A nanobody against a bacterial carboxypeptidase regulatory-like domain

The starting design is a nanobody that lies across the exposed strands of a bacterial carboxypeptidase regulatory-like domain-containing protein.

Target sequence: MRKLLTAALLALTTPLMAAEATGSIAGAADAGAQIVVTNIGSGEIIGIMVRDDGTYRAEGLKPGRDRIVETGPHHAPREVGVNAGKESQVDLAARK

Starting nanobody: QVQLQESGGGLVQAGGSLRLSCAASGNISSNSAMGWYRQAPGKEREFVASILWNGDTLYADSVKGRFTISRDNAKNTVYLQMNSLKPEDTAVYYCAVFLLGRAYFSRGNAYWGQGTQVTVSS

Folding the sequences together gives this model.
Amino acid sequence: MRKLLTAALLALTTPLMAAEATGSIAGAADAGAQIVVTNIGSGEIIGIMVRDDGTYRAEGLKPGRDRIVETGPHHAPREVGVNAGKESQVDLAARK
Amino acid sequence: QVQLQESGGGLVQAGGSLRLSCAASGNISSNSAMGWYRQAPGKEREFVASILWNGDTLYADSVKGRFTISRDNAKNTVYLQMNSLKPEDTAVYYCAVFLLGRAYFSRGNAYWGQGTQVTVSS
């Protein structure tokens, strides 16, 4: 009986706070290209390869301002707000 | 596999300028990102500036307009020109290289220098 109460209390407090800490960015981009995401506050840099179907997804991102850019000619960087528990849709294909 | 050597730090009066250099030895790919970070005593390390292999740059808001990052891909070297220095810029400055892989999602492998001290007196 005491074991069940202790386990239930611990499980409720820790996972909820961790789950609210990150968001994601996803969208369309040029297949086979590389995308670079930089968190402006922390400076964390993430590389993502665009899949052959022209889609990409960056996950586990801290809330805040991120800069995202597809490599290659004629691609301008974008600034994206990342919100905890949400996925921002950003299409990077072709000219900005 | 990548070794980094910073240089150019020192003591300077407020309003002055310094230029930091960081040479990378070893094989860095054309898909590398390079950057500068700083840490003041008792504070967390913070982002200063980054530059991609294609020349795209990003700056922390606190240094925009005063600092300029550049790279020489032939020399595998990144530079930080620091102008209009303030006492708040006092920190150990670290360069970093991020080798961005070909995986569909990668946080990259980061290599860090040992740091160079910058001290701005008021």

Residues are numbered sequentially along each chain, not by an antibody scheme. The binder's CDR3 loop runs along the target strand from I45 to M49, pairing backbone to backbone and laying hydrophobic side chains against it. CDR2 covers the target's V36, T38, R67 and T71, while the framework reaches target G43. All structures and binding changes here are computed, and none is confirmed by measurement. Each round alters the parent sequence, meaning the best design so far.

Round 1 tries L52P in CDR2, which on a quick pass is predicted to hurt binding. Leucine rests on the target's V36, whereas the proline variant has no reliable placement. Proline may strain the backbone as well as shorten that reach.

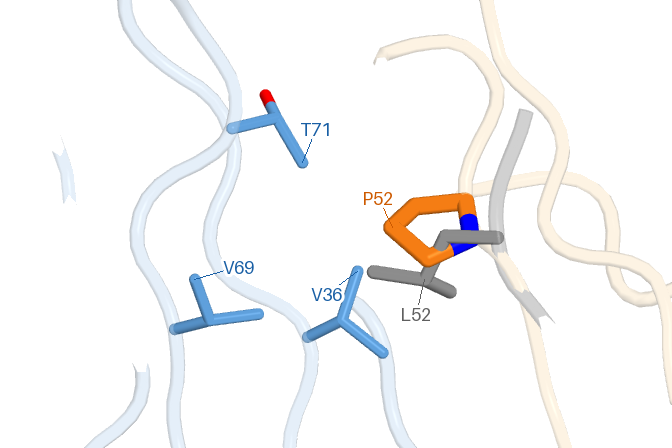
L52P beside target V36, V69 and T71, with the old side chain gray, the new one orange and target residues blue. Each close-up shows one of several predicted models, with close polar atoms joined by dashes; the discussion ignores those that don't recur across predictions.

Round 2 brings F98L in CDR3, and predicted binding goes down. Phenylalanine lies against the target's I45, but with leucine the complex cannot be modelled confidently. Greasiness alone is evidently not enough here.

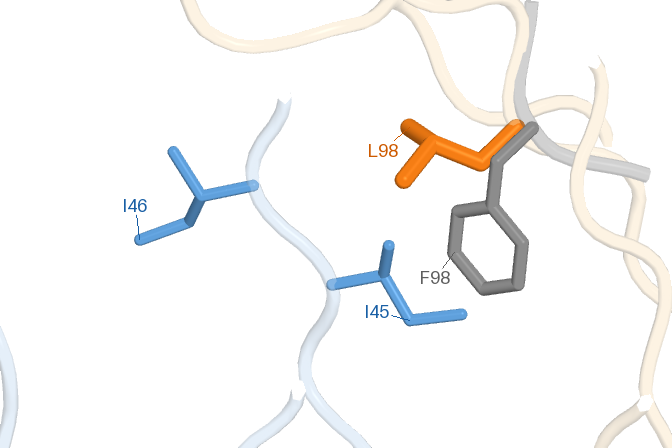
F98L beside target I45 and I46.

As for round 3, with W53L and L58W in CDR2, the binder is expected to bind worse. W53 covers the target's V36 and T71, and L58 meets its T38 and R67. No dependable pose emerges, and lost coverage at 53 cannot be separated from possible crowding at 58.

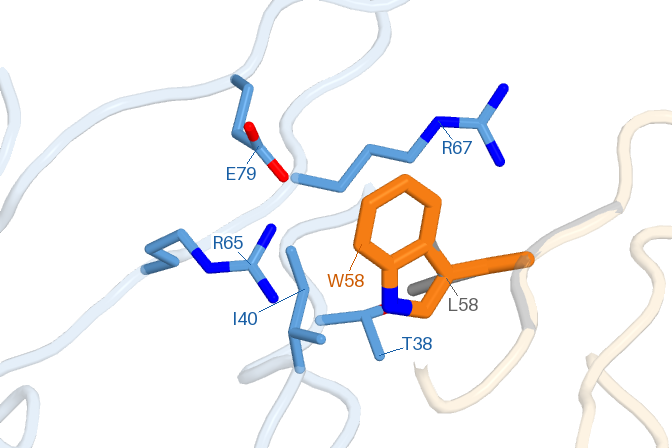
L58W laid onto the parent's pose, with target T38, I40, R65, R67 and E79.

What F98H produces in round 4 is essentially unaltered predicted binding. Histidine keeps a flat ring on the target's I45, hydrogen bonds to its backbone and reaches I46. The binder's A33 and L100 lose their hold on target I45, however, so gains and losses may cancel.

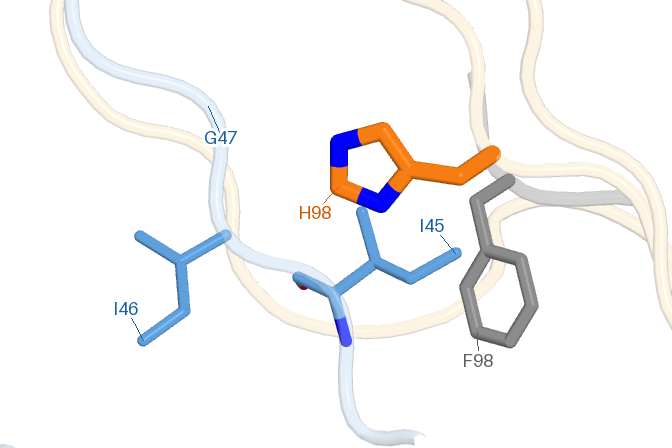
F98H beside target I45, I46 and G47.

In round 5, L52W seems in the model to hurt binding. Leucine's contact with the target's V36 gives way to an uncertain pose. Like proline, the bulky indole may simply be the wrong shape for this spot.

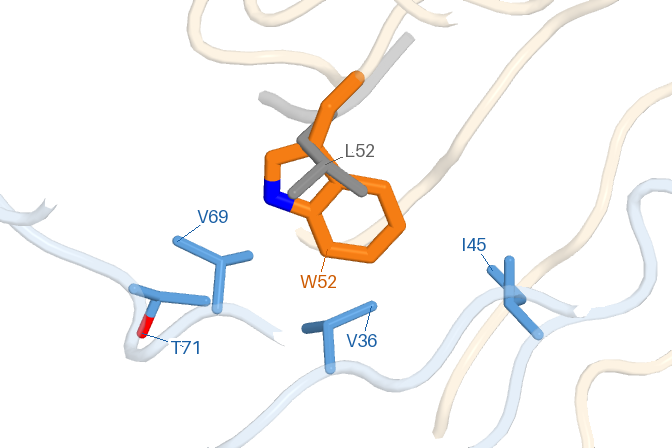
L52W among target V36, I45, V69 and T71.

With S50V in round 6, computed binding stays put. Serine and valine at this CDR2 position both only graze the target's T38 and I45, so the added hydrophobicity probably has little to work on. The starting design is still the parent sequence.

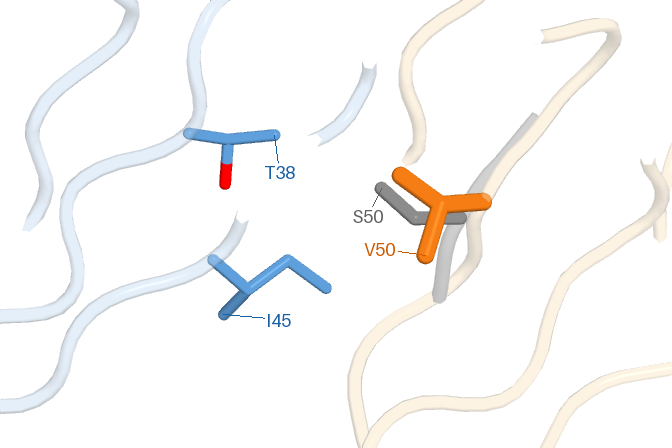
S50V near target T38 and I45.

As for F98M in round 7, the binder ends up binding better in the prediction. Methionine meets the target's I45 just as phenylalanine does, but the surroundings adjust. Framework Y37 hydrogen bonds to the backbone of target S42, F47 leans on that serine, and binder D56 forms a salt bridge with target R67. Some contacts lapse, including binder R107's bond to target G60. Perhaps this site accepts a flat ring, dislikes leucine's forked tip and best suits a flexible, unbranched chain. F98M enters the parent sequence.

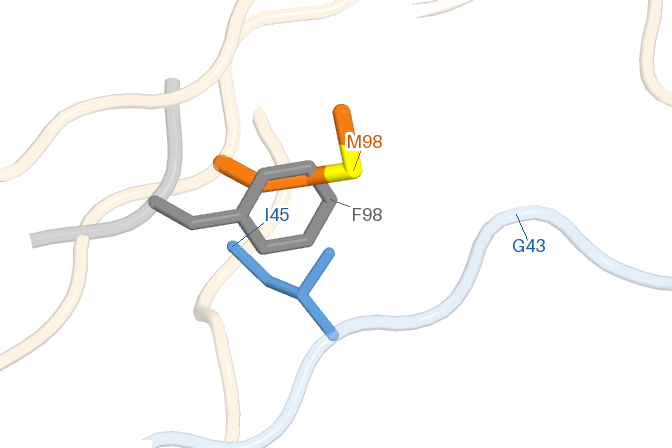
F98M beside target G43 and I45.

What F105I in CDR3 produces in round 8 is weaker predicted binding. Phenylalanine spans the target's I46 and I48, while isoleucine reaches only I48. The binder also loses N31's hydrogen bond to target Q34 and the new Y37 and D56 interactions, so the cost may lie partly far from the substitution. F105 stays.

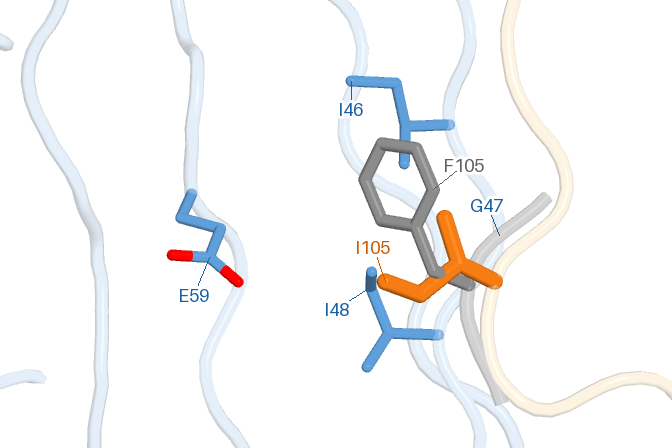
F105I with target I46, G47, I48 and E59.

A quick pass on L58V, in round 9, predicts that it helps binding. Valine keeps leucine's contacts with the target's T38, I40 and R67, and framework F47 now reaches target I40 too. The shorter side chain may let this edge settle closer. L58V is carried forward.

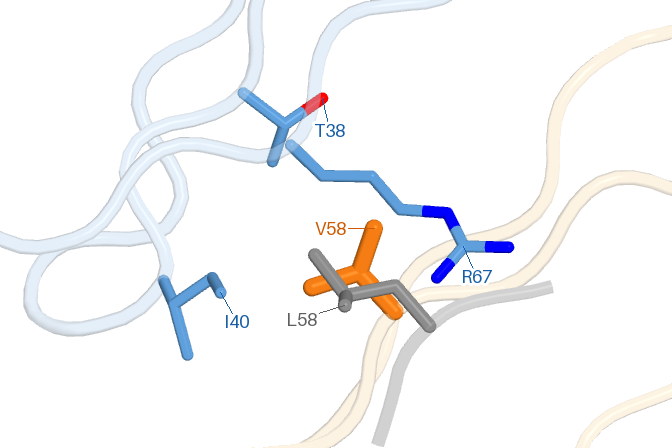
L58V against target T38, I40 and R67.

Round 10 makes T57S in CDR2, and predicted binding holds level. Threonine's backbone hydrogen bonds to the target's R67, while serine only brushes that residue. The bond seems to count for little alone, and the parent sequence keeps threonine.

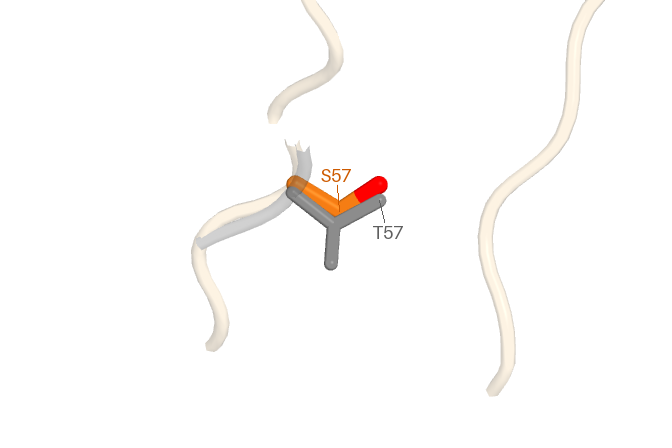
T57S, with no target residue near enough to be drawn.

As for L52V with R107Y in round 11, the binder is predicted to bind worse. Valine still touches the target's V36. In CDR3, tyrosine keeps arginine's contact with target I46 and adds a bond to the backbone of target G60. Elsewhere, binder N31 and T57 lose their hydrogen bonds to target Q34 and R67. Those losses may matter, but neither substitution can be blamed alone, and both are dropped.

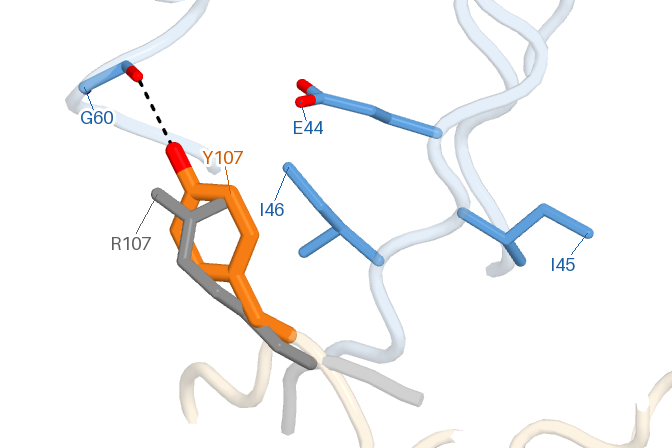
R107Y beside target E44, I45, I46 and G60.

In round 12, F105G yields weaker modelled binding. Glycine has no side chain to cover the target's I46 and I48, and binder Y104 slips off I48 as well. Exposing this hydrophobic patch and loosening the loop are both plausible costs, so F105 remains.

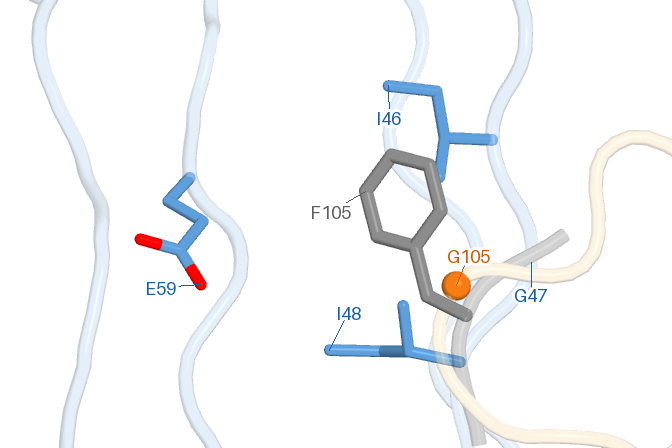
F105G with target I46, G47, I48 and E59.

Round 13 pairs V58T with Y104L in CDR3, and the pair seems binding-neutral in the model. Threonine, shaped much like valine, still meets the target's T38, I40 and R67. Leucine gives up tyrosine's contact with target I48 and its hydrogen bonds to R51 and R57, but keeps the backbone pairing with M49. That pairing may matter more than the ring. Neither substitution is kept.

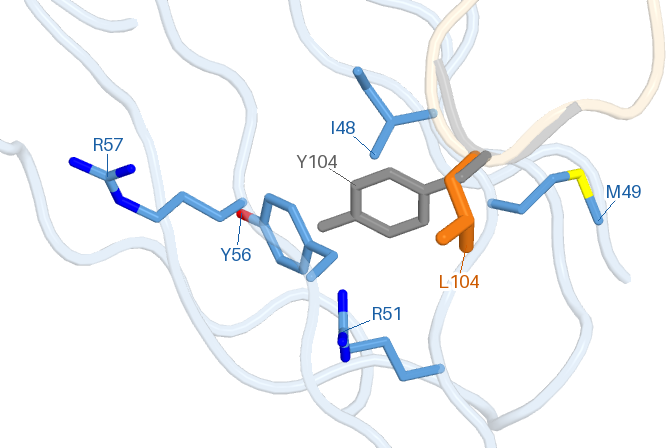
Y104L near target I48, M49, R51, Y56 and R57.

With N54F and Y104Q in round 14, predicted binding goes up. In CDR2, asparagine scarcely reaches the target's T71, whereas phenylalanine lies across V69 and T71, plausibly burying more nonpolar surface. Glutamine sheds tyrosine's wider contacts but preserves the pairing with target M49 and adds a side-chain hydrogen bond to that residue's backbone. The credit cannot be divided, and both join the parent sequence.

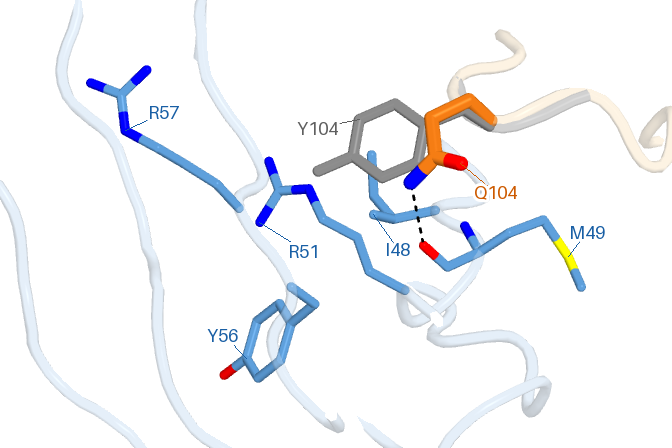
Y104Q near target I48, M49, R51, Y56 and R57.

As for R102Y in round 15, the binder is expected to bind about as well as before. In the current parent, this CDR3 arginine only skims the target's M49, and tyrosine only skims Q34 and M49. Trading charge for a ring probably matters little so near the margin, and R102 stays.

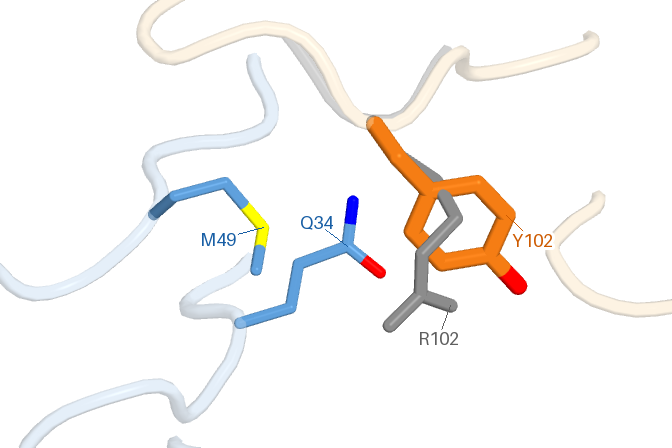
R102Y near target Q34 and M49.

What F105I produces in round 16, on the newer parent sequence, is unaltered predicted binding. Isoleucine again holds the target's I48 and misses I46. Binder L100 loses target I45 and I46 and Y37 loses its bond to target S42, while binder R102 gains M49. Unlike in round 8, the N31 and D56 interactions survive, which may explain the milder result. The substitution is not kept, but it shows that an effect can depend on its background.

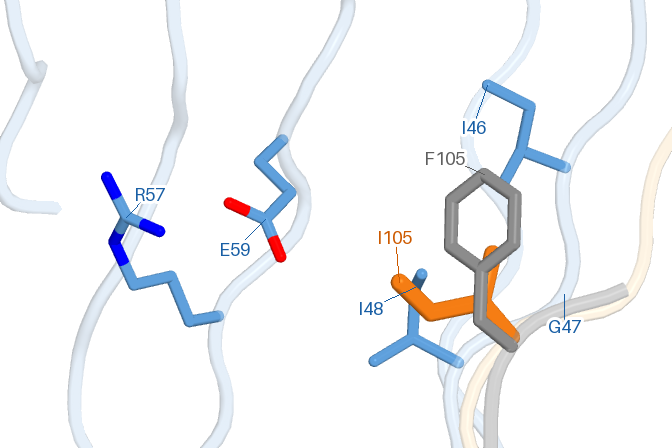
F105I with target I46, G47, I48, R57 and E59.

Round 17 combines D56S in CDR2 with G101A in CDR3, and the pair looks binding-neutral in the prediction. Serine forfeits the salt bridge with the target's R67, and binder positions 101 and 31 both lose hydrogen bonds to target Q34. Binder F54 newly touches target G72. The contacts do not readily explain why these losses cost so little, and the parent sequence is unchanged.

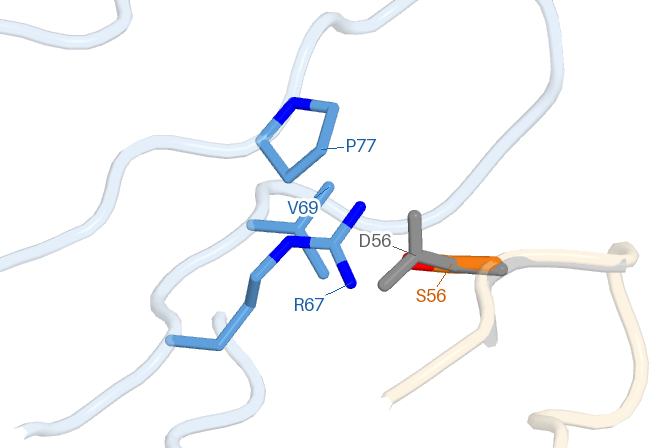
D56S near target R67, V69 and P77.

With L100S and F105P in round 18, predicted binding drops sharply. In the parent, CDR3's L100 covers the target's V36, I45, I46 and G47, and F105 covers I46 and I48. Neither replacement keeps a steady contact. The pose shifts, binder Q104 loses its bonds to target M49, and W53 leaves target T71. Stripping hydrophobic cover while putting proline into a paired stretch of backbone probably undermines the loop, though the two effects cannot be separated.

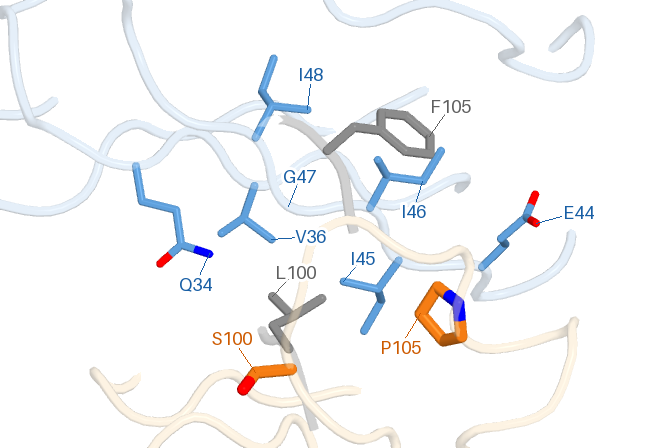
L100S and F105P with target Q34, V36, E44, I45, I46, G47 and I48.

The best design overall is the round 14 parent sequence, carrying N54F, L58V, F98M and Y104Q. It is predicted to bind far better than the start, with a confidently modelled interface.

Final nanobody: QVQLQESGGGLVQAGGSLRLSCAASGNISSNSAMGWYRQAPGKEREFVASILWFGDTVYADSVKGRFTISRDNAKNTVYLQMNSLKPEDTAVYYCAVMLLGRAQFSRGNAYWGQGTQVTVSS

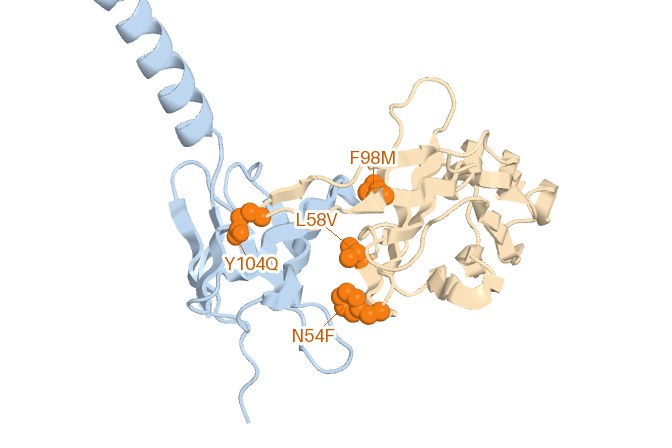
The whole final complex, with the target pale blue, the binder pale orange and side chains that differ from the start as orange spheres.

For this target, the predictions favor a CDR3 that pairs with an exposed strand, through binder Q104, S106 and G108 against target M49, G47 and I45, and covers it with hydrophobic side chains. That means flexible methionine at binder position 98, leucine at 100 and a substantial hydrophobe at 105, most safely phenylalanine. Position 104 needs no aromatic ring.

In CDR2, they favor leucine at 52 over the target's V36, aromatic rings at 53 and 54 around its V36, V69 and T71, and compact valine at 58 against its T38, I40 and R67. Framework Y37 and F47 support the edge around target S42. Binder positions 50, 57 and 102 tolerate the substitutions tried, and the D56 salt bridge appears dispensable, at least alongside G101A. The predictions argue against proline or tryptophan at 52, leucine at 98, glycine at 105, the pairs W53L with L58W and L52V with R107Y, and above all removing the hydrophobic side chains at 100 and 105 together.